The target is a NUDIX domain-containing protein from the Terrabacteria group.

Target sequence: MGLFIVNVEAALYRDGRWLIIQRGLQEKHAPGALALVGGKADYHGSEPDILEKTVRREVGEEVGLEAGQVHYVHSSSFQTDYGVHVMNIVFLCENPRGEAYAKSPEEVGQLLWMTYEETMEHPDMPPRTKESLRRAEQVRSSL

Starting minibinder sequence: SFFEAAAEAADDPENRALAAELQELEEQLEELLEEDGASVDSPEAQEVLDQIQEVLNKLYGGGNFLIVVV

Folding the sequences together gives this model.
């Protein structure tokens, strides 16, 4: 039996660049860690499109953007140090609107708008995040 | 999200105790669901899921987590 928390992540693409959030360099744990915008899906009763609604909410709450056009990219799973299984679903968010800022500063230290090449060459980009961006780049280019 | 990065921050004794409690609750749920005719919707399974929600809230903050059992 497996018990999963559901998480969503947003690969936000605008003007040739992907939005990466970075944990503060002075944080005690995982300083400078790189990630996609995202968060856990919450249950609010039976409704359609809960993953898409969650990703739009997280994008607004964390970086102040409207997500734009949302497309499924892929899913993956991982386990936290606490033994919690996570089902992670990644969405491409094309042409988000607004100006990005660290709206949730307890989560986001800074924001980086990076070209695809920059994301793949960054020495501290987590392998899972690279794979998600690789898959998102493929989806984006096929639209 | 930083779920993977949070793994390196698990050195807190209180969080380790919560993780152990979570594991026990998952085992209780597994035993309940292994029985013939068992349902995740049963009052017993829902009670365990409510306790799992409480532990997850202490570890990761508030909300009503979407939990998938496979």
């Amino acid at each position: 039996m497996g018990l999963f928390i559901v998480n969503v992540e947003a690969a936000l693409y605008r003007d040739g660049r992907w939005l990466i959030i970075q944990r503060g360099l002075q944080e005690k744990h995982a300083p400078g860690a790189l990630a996609l915008v995202g968060g856990k899906a919450d249950y609010h009763g039976s409704e359609p499109d809960i993953l898409e609604k969650t990703v739009r909410r997280e994008v607004g709450e964390e970086v102040g953007l409207e997500a734009g056009q949302v497309h499924y990219v892929h899913s993956s799973s991982f386990q936290t140090d606490y033994g919690v299984h996570v089902m992670n679903i990644v969405f491409l968010c094309e042409n988000p609107r607004g100006e990005a800022y660290a709206k949730s500063p307890e989560e986001v230290g800074q924001l980086l708008w990076m070209t695809y090449e920059e994301t793949m060459e960054h020495p501290d980009m987590p392998p899972r995040t690279k794979e998600s961006l690789r898959r998102a780049e493929q989806v984006r280019s096929s639209l | 999200s930083f779920f993977e990065a949070a793994a390196e921050a698990a050195d807190d004794p209180e969080n380790r105790a919560l993780a152990a409690e979570l594991q026990e609750l998952e085992e209780q749920l597994e035993e309940l669901l292994e029985e013939d005719g068992a349902s995740v919707d049963s009052p017993e399974a829902q009670e365990v899921l409510d306790q799992i929600q409480e532990v997850l809230n202490k570890l990761y903050g508030g909300g009503n987590f979407l939990i998938v059992v496979v």

Every structure and outcome described here is predicted, and none has been measured.

## Round 1: positions 2 and 4

Once F2→H + E4→Y is introduced, the binder is predicted to be neither tighter nor weaker. In the first helix, F2 packs against target I21, Q22, R23, A33 and A35, whereas histidine hydrogen-bonds to target E107. Position 4 trades a salt bridge with target R128 for packing against target E9, and binder S1 loses its contacts. The gains may offset the losses, and the starting design remains the current lead.

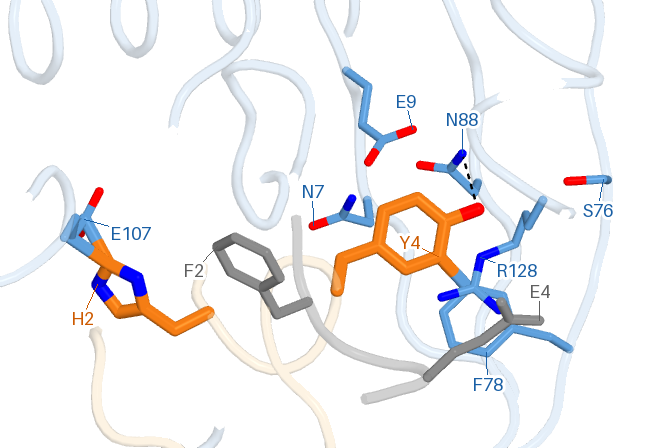
F2→H + E4→Y near target E9, E107 and R128, with the old binder laid onto the new pose, old side chains gray, new ones orange and target residues blue. Here and below, any dashes link polar atoms that lie close in one sampled model; only those that persist from model to model count as bonds in the text.

## Round 2: positions 3 and 4

As a variant of the current lead, F3→Y + E4→P is modelled as about equally effective, and is not kept. Position 3 moves from target N7 and F78 to R23 and A35, and proline cannot form the salt bridge to target R128. Binder F2 meanwhile reaches target I5, F78 and V86, so one ring may be covering for another.

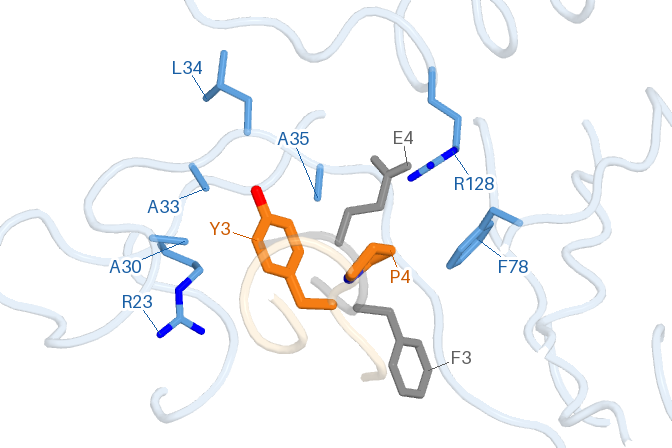
F3→Y + E4→P with target R23, A35, F78 and R128.

## Round 3: positions 19 and 66

Once A19→F + L66→T is made, the predicted interaction is undermined. A19, in the second helix, rests against target Y82, while L66, in the binder's strand, packs against target V6, A41 and Y43. The variant cannot be placed reliably. Crowding at 19 and lost hydrophobic surface at 66 are both plausible causes.

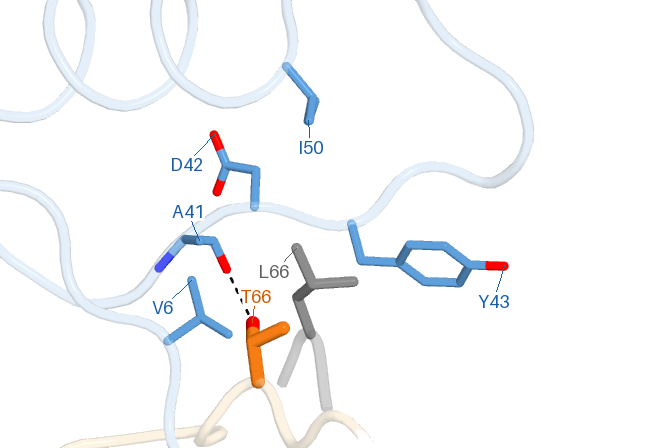
L66→T with target V6, A41, Y43 and I50.

## Round 4: positions 7 and 64

In this binder, A7→N + N64→W does not appreciably alter computed binding. The asparagine adds a hydrogen bond to the backbone of target D81. In the loop before the strand, position 64 exchanges hydrogen bonds with target Y43 for packing against target I5, V6, N7 and K40. Binder F65 loses its hold on I5 and K40, which suggests that tryptophan mostly takes over a neighbour's job. The current lead stands.

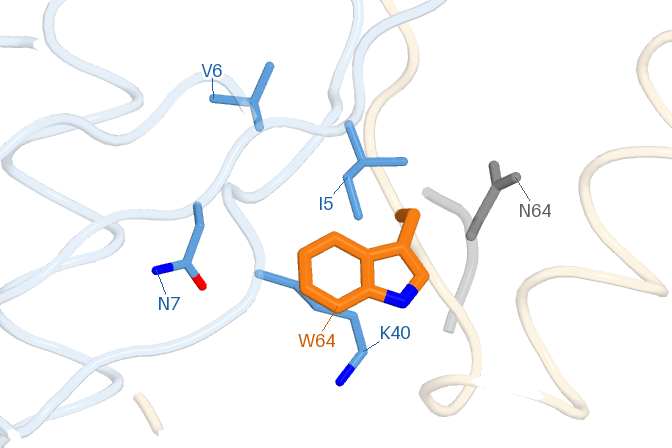
N64→W with target I5, V6, N7 and K40, the old binder laid onto the new pose.

## Round 5: positions 8 and 65

Carrying E8→Y + F65→M, the binder is expected to bind the target more readily. The loop residue E8 only grazes the target, whereas tyrosine packs against target H29 and Y82. Methionine keeps the contacts of F65 with target I5 and K40. A ring placed against two target rings is an attractive explanation, although neither mutation is tested alone. This variant becomes the current lead.

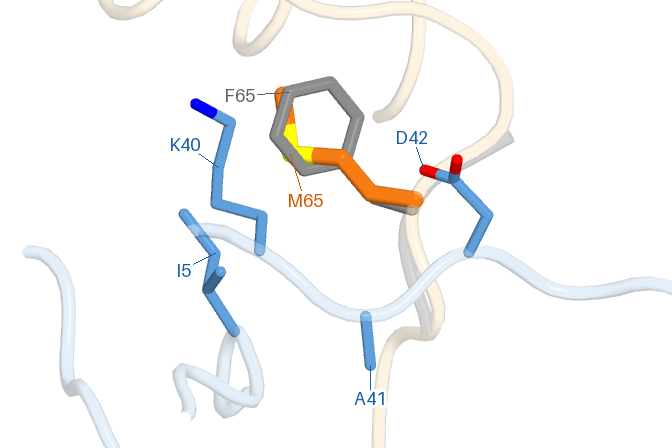
F65→M with target I5, K40, A41 and D42.

## Round 6: positions 26 and 52

Predicted binding after E26→V + I52→M is weaker. In the second helix, E26 lies against target L3, but the shorter valine loses that contact and merely brushes target M1. Position 52, in the third helix, meets L3 with either side chain. Lost reach and valine's modest helix propensity may both contribute.

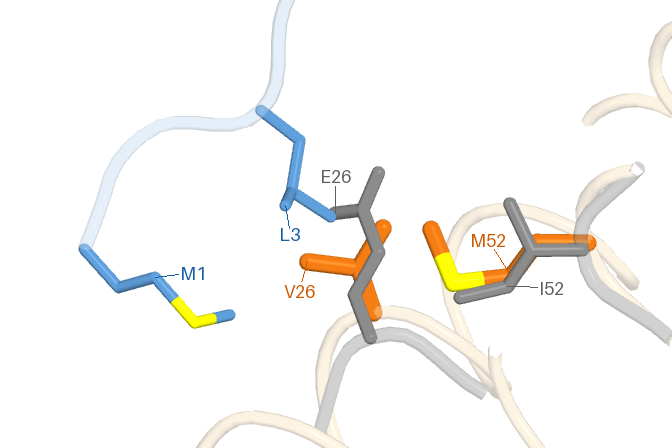
E26→V + I52→M with target M1 and L3.

## Round 7: positions 62 and 65

Once G62→P + M65→W is introduced, the modelled binder becomes neither tighter nor weaker. Tryptophan covers the same target residues as methionine, I5 and K40, and proline scarcely reaches K40. Binder Y60 also loses its backbone hydrogen bond to that lysine. The added bulk in this loop seems to buy nothing, and the pair is dropped.

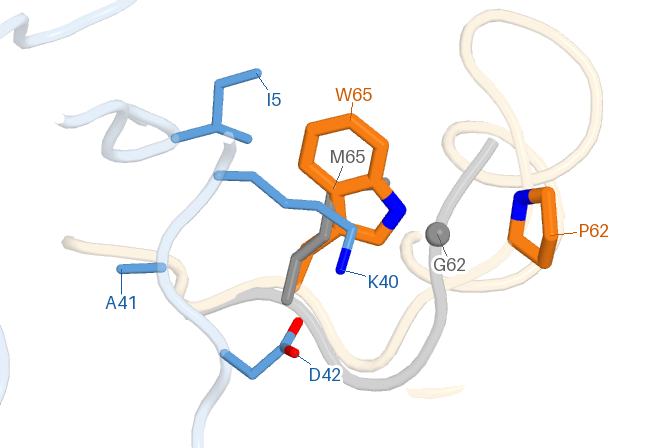
G62→P + M65→W with target I5, K40, A41 and D42.

## Round 8: positions 8 and 60

As a variant of the current lead, Y8→F + Y60→K is predicted to be a far weaker binder. No dependable pose emerges. Position 8 loses only a hydroxyl, but Y60, in the third helix, gives up a ring that packs against target T80, Y82 and V84 and carries a hydrogen bond to T80. A charge in that snug site is the likelier culprit, though the two effects are not separated.

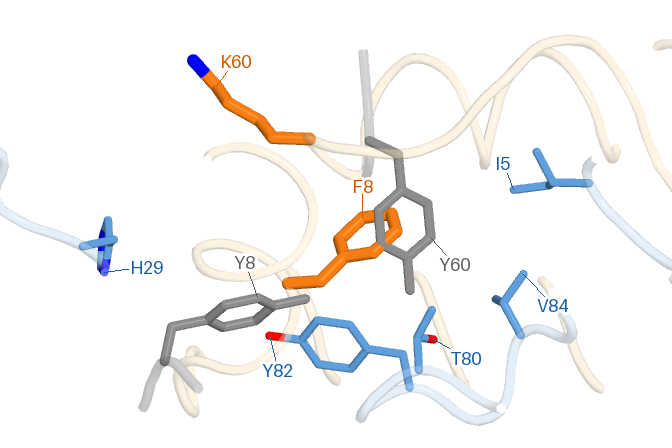
Y8→F + Y60→K laid onto the earlier pose, with target H29, T80, Y82 and V84.

## Round 9: positions 29 and 66

Once L29→M + L66→K is made, the computed interaction is severely undermined. L29, in the second helix, touches target M1, and L66 packs against target V6 and A41. The variant has no trustworthy pose to compare. Since methionine is a conservative replacement, suspicion falls on the lysine, which would bring charge to a nonpolar patch.

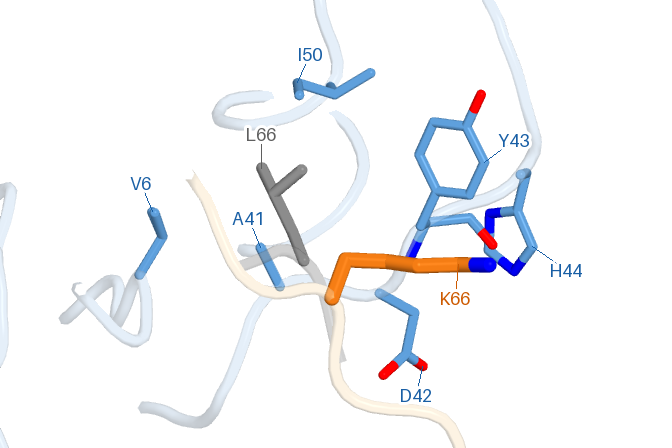
L66→K laid onto the earlier pose, with target V6, A41, Y43 and I50.

## Round 10: positions 19 and 66

In this binder, A19→G + L66→V reduces predicted binding. Glycine all but loses contact with target Y82 and may loosen the second helix. Valine looks well accommodated, pairing its backbone with target V6 and A41 and also touching D42 and Y43. The contacts therefore point toward the glycine, without clearing the valine.

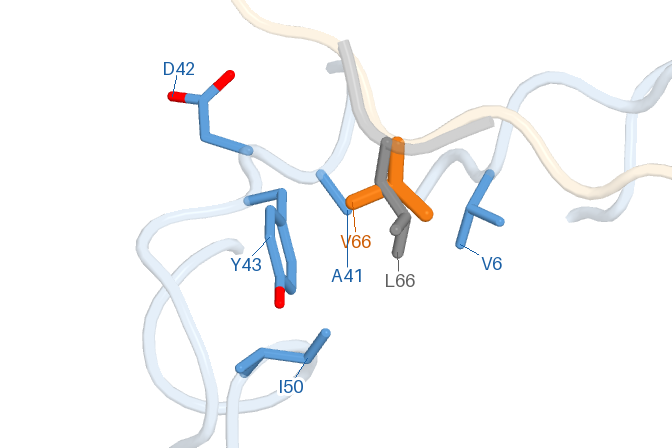
L66→V with target V6, A41, D42 and Y43.

## Round 11: positions 60 and 62

Carrying Y60→Q + G62→Y, the binder is expected to bind far less readily. Its placement becomes uncertain. Glutamine can form hydrogen bonds but offers no ring to target T80, Y82 and V84, and tyrosine may strain the loop at G62, which has no lasting target contact. Together with round 8, this suggests that losing Y60 is costly whether or not the replacement is charged.

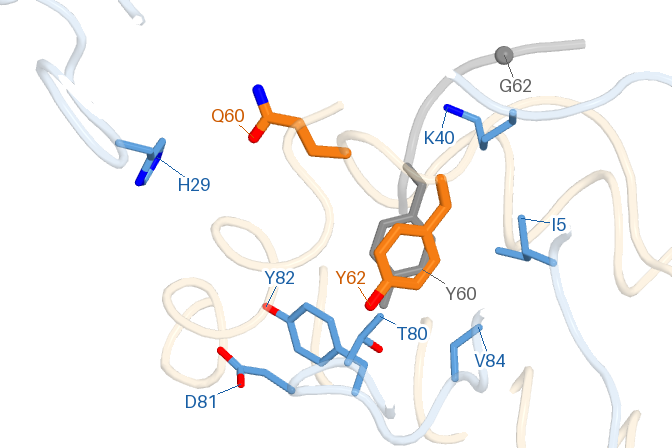
Y60→Q + G62→Y laid onto the earlier pose, with target K40, T80, Y82 and V84.

## Round 12: positions 30 and 56

Modelled binding after E30→N + L56→F is weaker. Position 30, in the second helix, still touches target M1, and position 56, in the third, still meets target I5 and V84. The contacts do not explain the loss, though a rigid ring may fit less well than leucine.

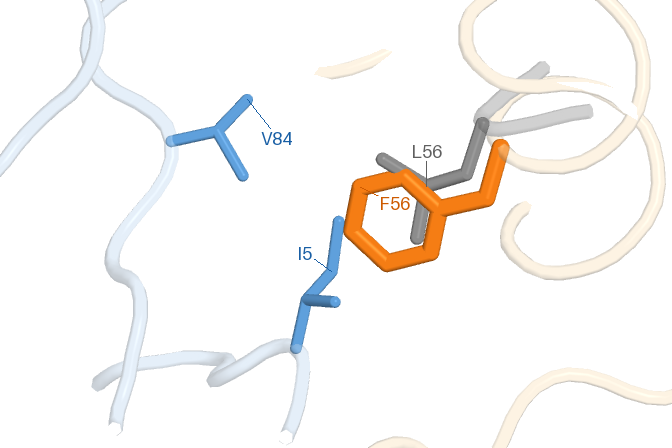
L56→F with target I5 and V84.

## Round 13: positions 1 and 65

Once S1→R + M65→R is introduced, the binder is predicted to become weaker. S1 hydrogen-bonds to target N7 and L36, whereas arginine there finds no stable partner. R65 gains a salt bridge to target D42, but leaves target I5 and sits near the positive charge of target K40. Repulsion and lost contacts may outweigh the new ion pair.

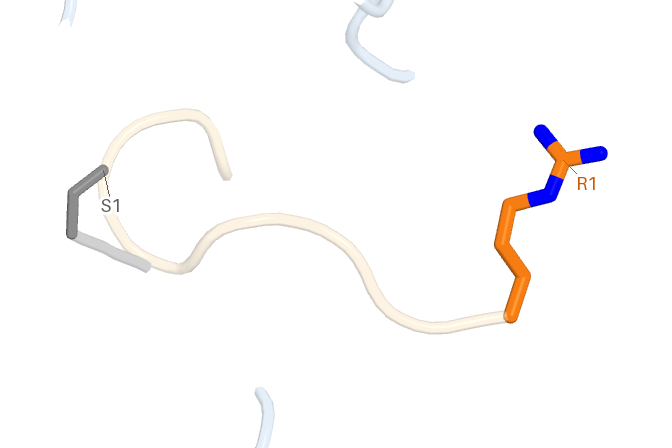
S1→R, with the old binder laid onto the new pose and no target residue close enough to draw.

## Round 14: positions 29 and 56

As a variant of the current lead, L29→V + L56→R is computed to be a weaker binder. Valine retains the contact with target M1. Arginine keeps target I5 and hydrogen-bonds to the backbone of target L3, but gives up target V84. Read alongside round 12, this suggests that the site suits both the shape and the nonpolar character of leucine.

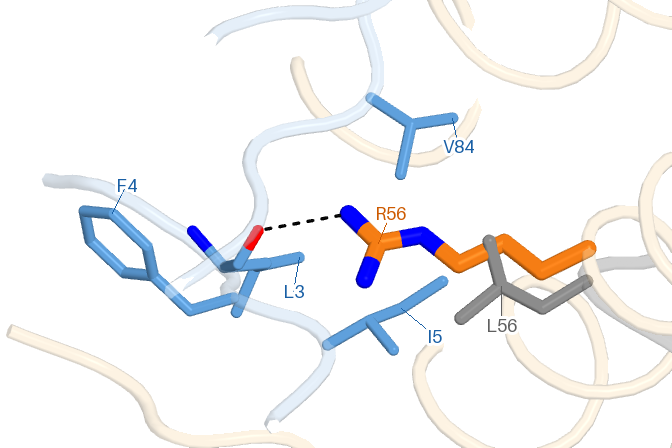
L56→R with target L3, F4, I5 and V84.

## Round 15: positions 2 and 7

Once F2→A + A7→F is made, the predicted interaction is greatly strengthened. A7 hardly reaches target D81, whereas phenylalanine packs against target I5, N7, K40, F78, T80 and V86. Position 2 keeps only target R23, and binder S1 shifts its hydrogen bonds to target G38 and E62.

The new ring probably anchors the first helix on the target's strands, as the polar asparagine of round 4 does not. Removing F2 may also help by letting the helix settle differently. Both mutations pass into the current lead.

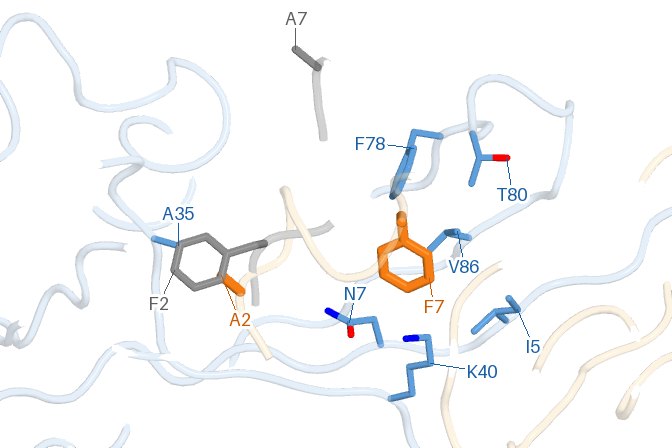
F2→A + A7→F with target I5, N7, A35, K40, F78, T80 and V86.

## Round 16: positions 3 and 69

In this binder, F3→Y + V69→F reduces modelled binding. Tyrosine retains target F78, N88 and R128, adding contact with target E9 and a hydrogen bond to R128. In the strand, position 69 meets target M1 and L3 as before. Nothing in these contacts accounts for the decline, and an added hydrogen bond evidently does not guarantee a gain.

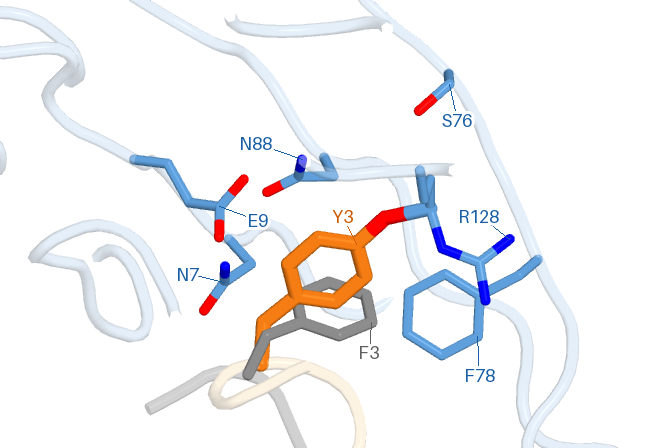
F3→Y with target E9, F78, N88 and R128.

## Round 17: positions 4 and 56

Carrying E4→N + L56→E, the binder is expected to bind far less readily. Position 4 loses its salt bridge to target R128 and its backbone hydrogen bond to target H29. Glutamate at 56 loses target V84 and puts a charge against target I5. Because rounds 1 and 2 give up the salt bridge at little net cost, albeit in an earlier design, position 56 is the stronger suspect.

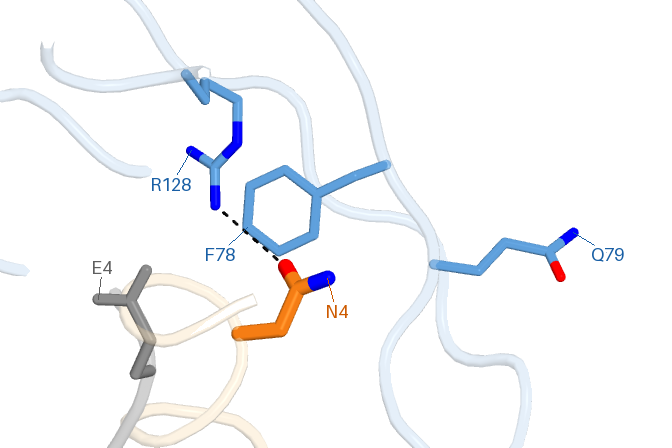
E4→N with target F78, Q79 and R128, the old binder laid onto the new pose.

## Round 18: positions 22 and 62

Predicted binding after L22→Y + G62→P is stronger. In the second helix, L22 only skims target V84, while tyrosine spans target L3 and V84. The proline backbone accepts a hydrogen bond from target K40, and binder E34 gains one to the backbone of target M1. Proline brings no net gain in round 7, which hints at the tyrosine, but its partner and background differ there. The variant becomes the current lead.

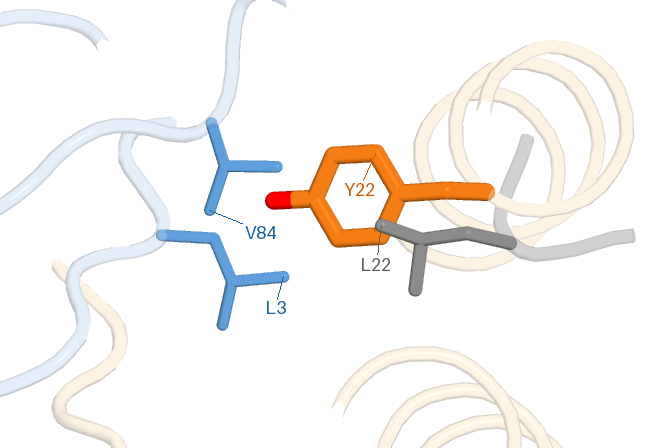
L22→Y with target L3 and V84.

## Round 19: positions 19 and 64

Once A19→L + N64→A is introduced, the binder is predicted to become far weaker. Alanine at 64 keeps target I5 but loses its packing and hydrogen bond with target K40, and binder P62 loses its bond to K40 too. Leucine still touches target Y82, although binder R16 no longer does. A disrupted network around the lysine, crowding at Y82, or both could be responsible.

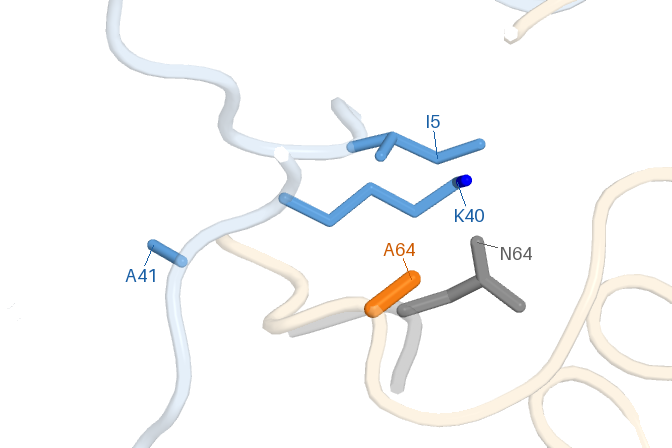
N64→A with target I5, K40 and A41.

## The resulting design

The best design is that of round 18, which carries F2→A + A7→F + E8→Y + L22→Y + G62→P + F65→M. It is predicted to bind far better than the starting design, with a confidently modelled interface.

Final sequence: SAFEAAFYAADDPENRALAAEYQELEEQLEELLEEDGASVDSPEAQEVLDQIQEVLNKLYGPGNMLIVVV

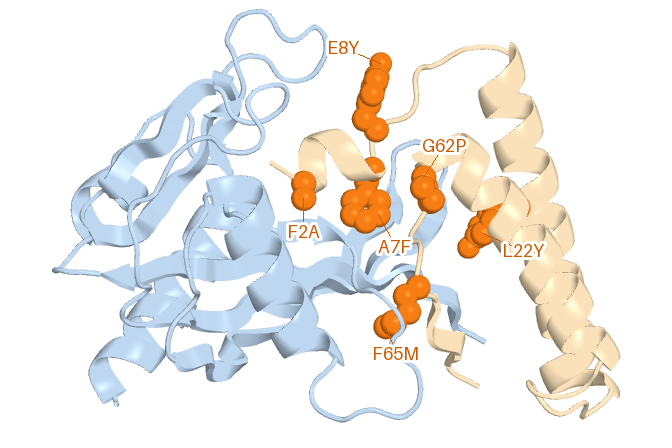
The whole final complex, with the target pale blue, the binder pale orange and side chains that differ from the start as orange spheres.

## What the target wants

The predictions favor aromatic and aliphatic side chains across the target's exposed strands. Binder F7 covers target I5, T80 and V86, with binder F3 alongside on target F78 and R128 and a small residue sufficing at position 2. Binder Y22, L56 and Y60 converge on target V84, and Y60 also hydrogen-bonds to target T80. At the target's loops, binder Y8 meets H29 and binder A19 fits against Y82.

The models also favor hydrogen-bond acceptors around target K40, supplied by binder N64 and the backbone of positions 60 to 62, and a hydrophobic strand paired with target G2, F4 and V6. That pairing runs through binder positions 69, 67 and 65 in the final model, shifted by one residue from the start.

Since mutations come in pairs, the cautions for single positions are inferences. The predictions disfavor replacing Y60, placing a charge or a ring at 56, introducing positive charge at 65 or 66, making A19 larger or smaller, and removing the polar side chain of N64.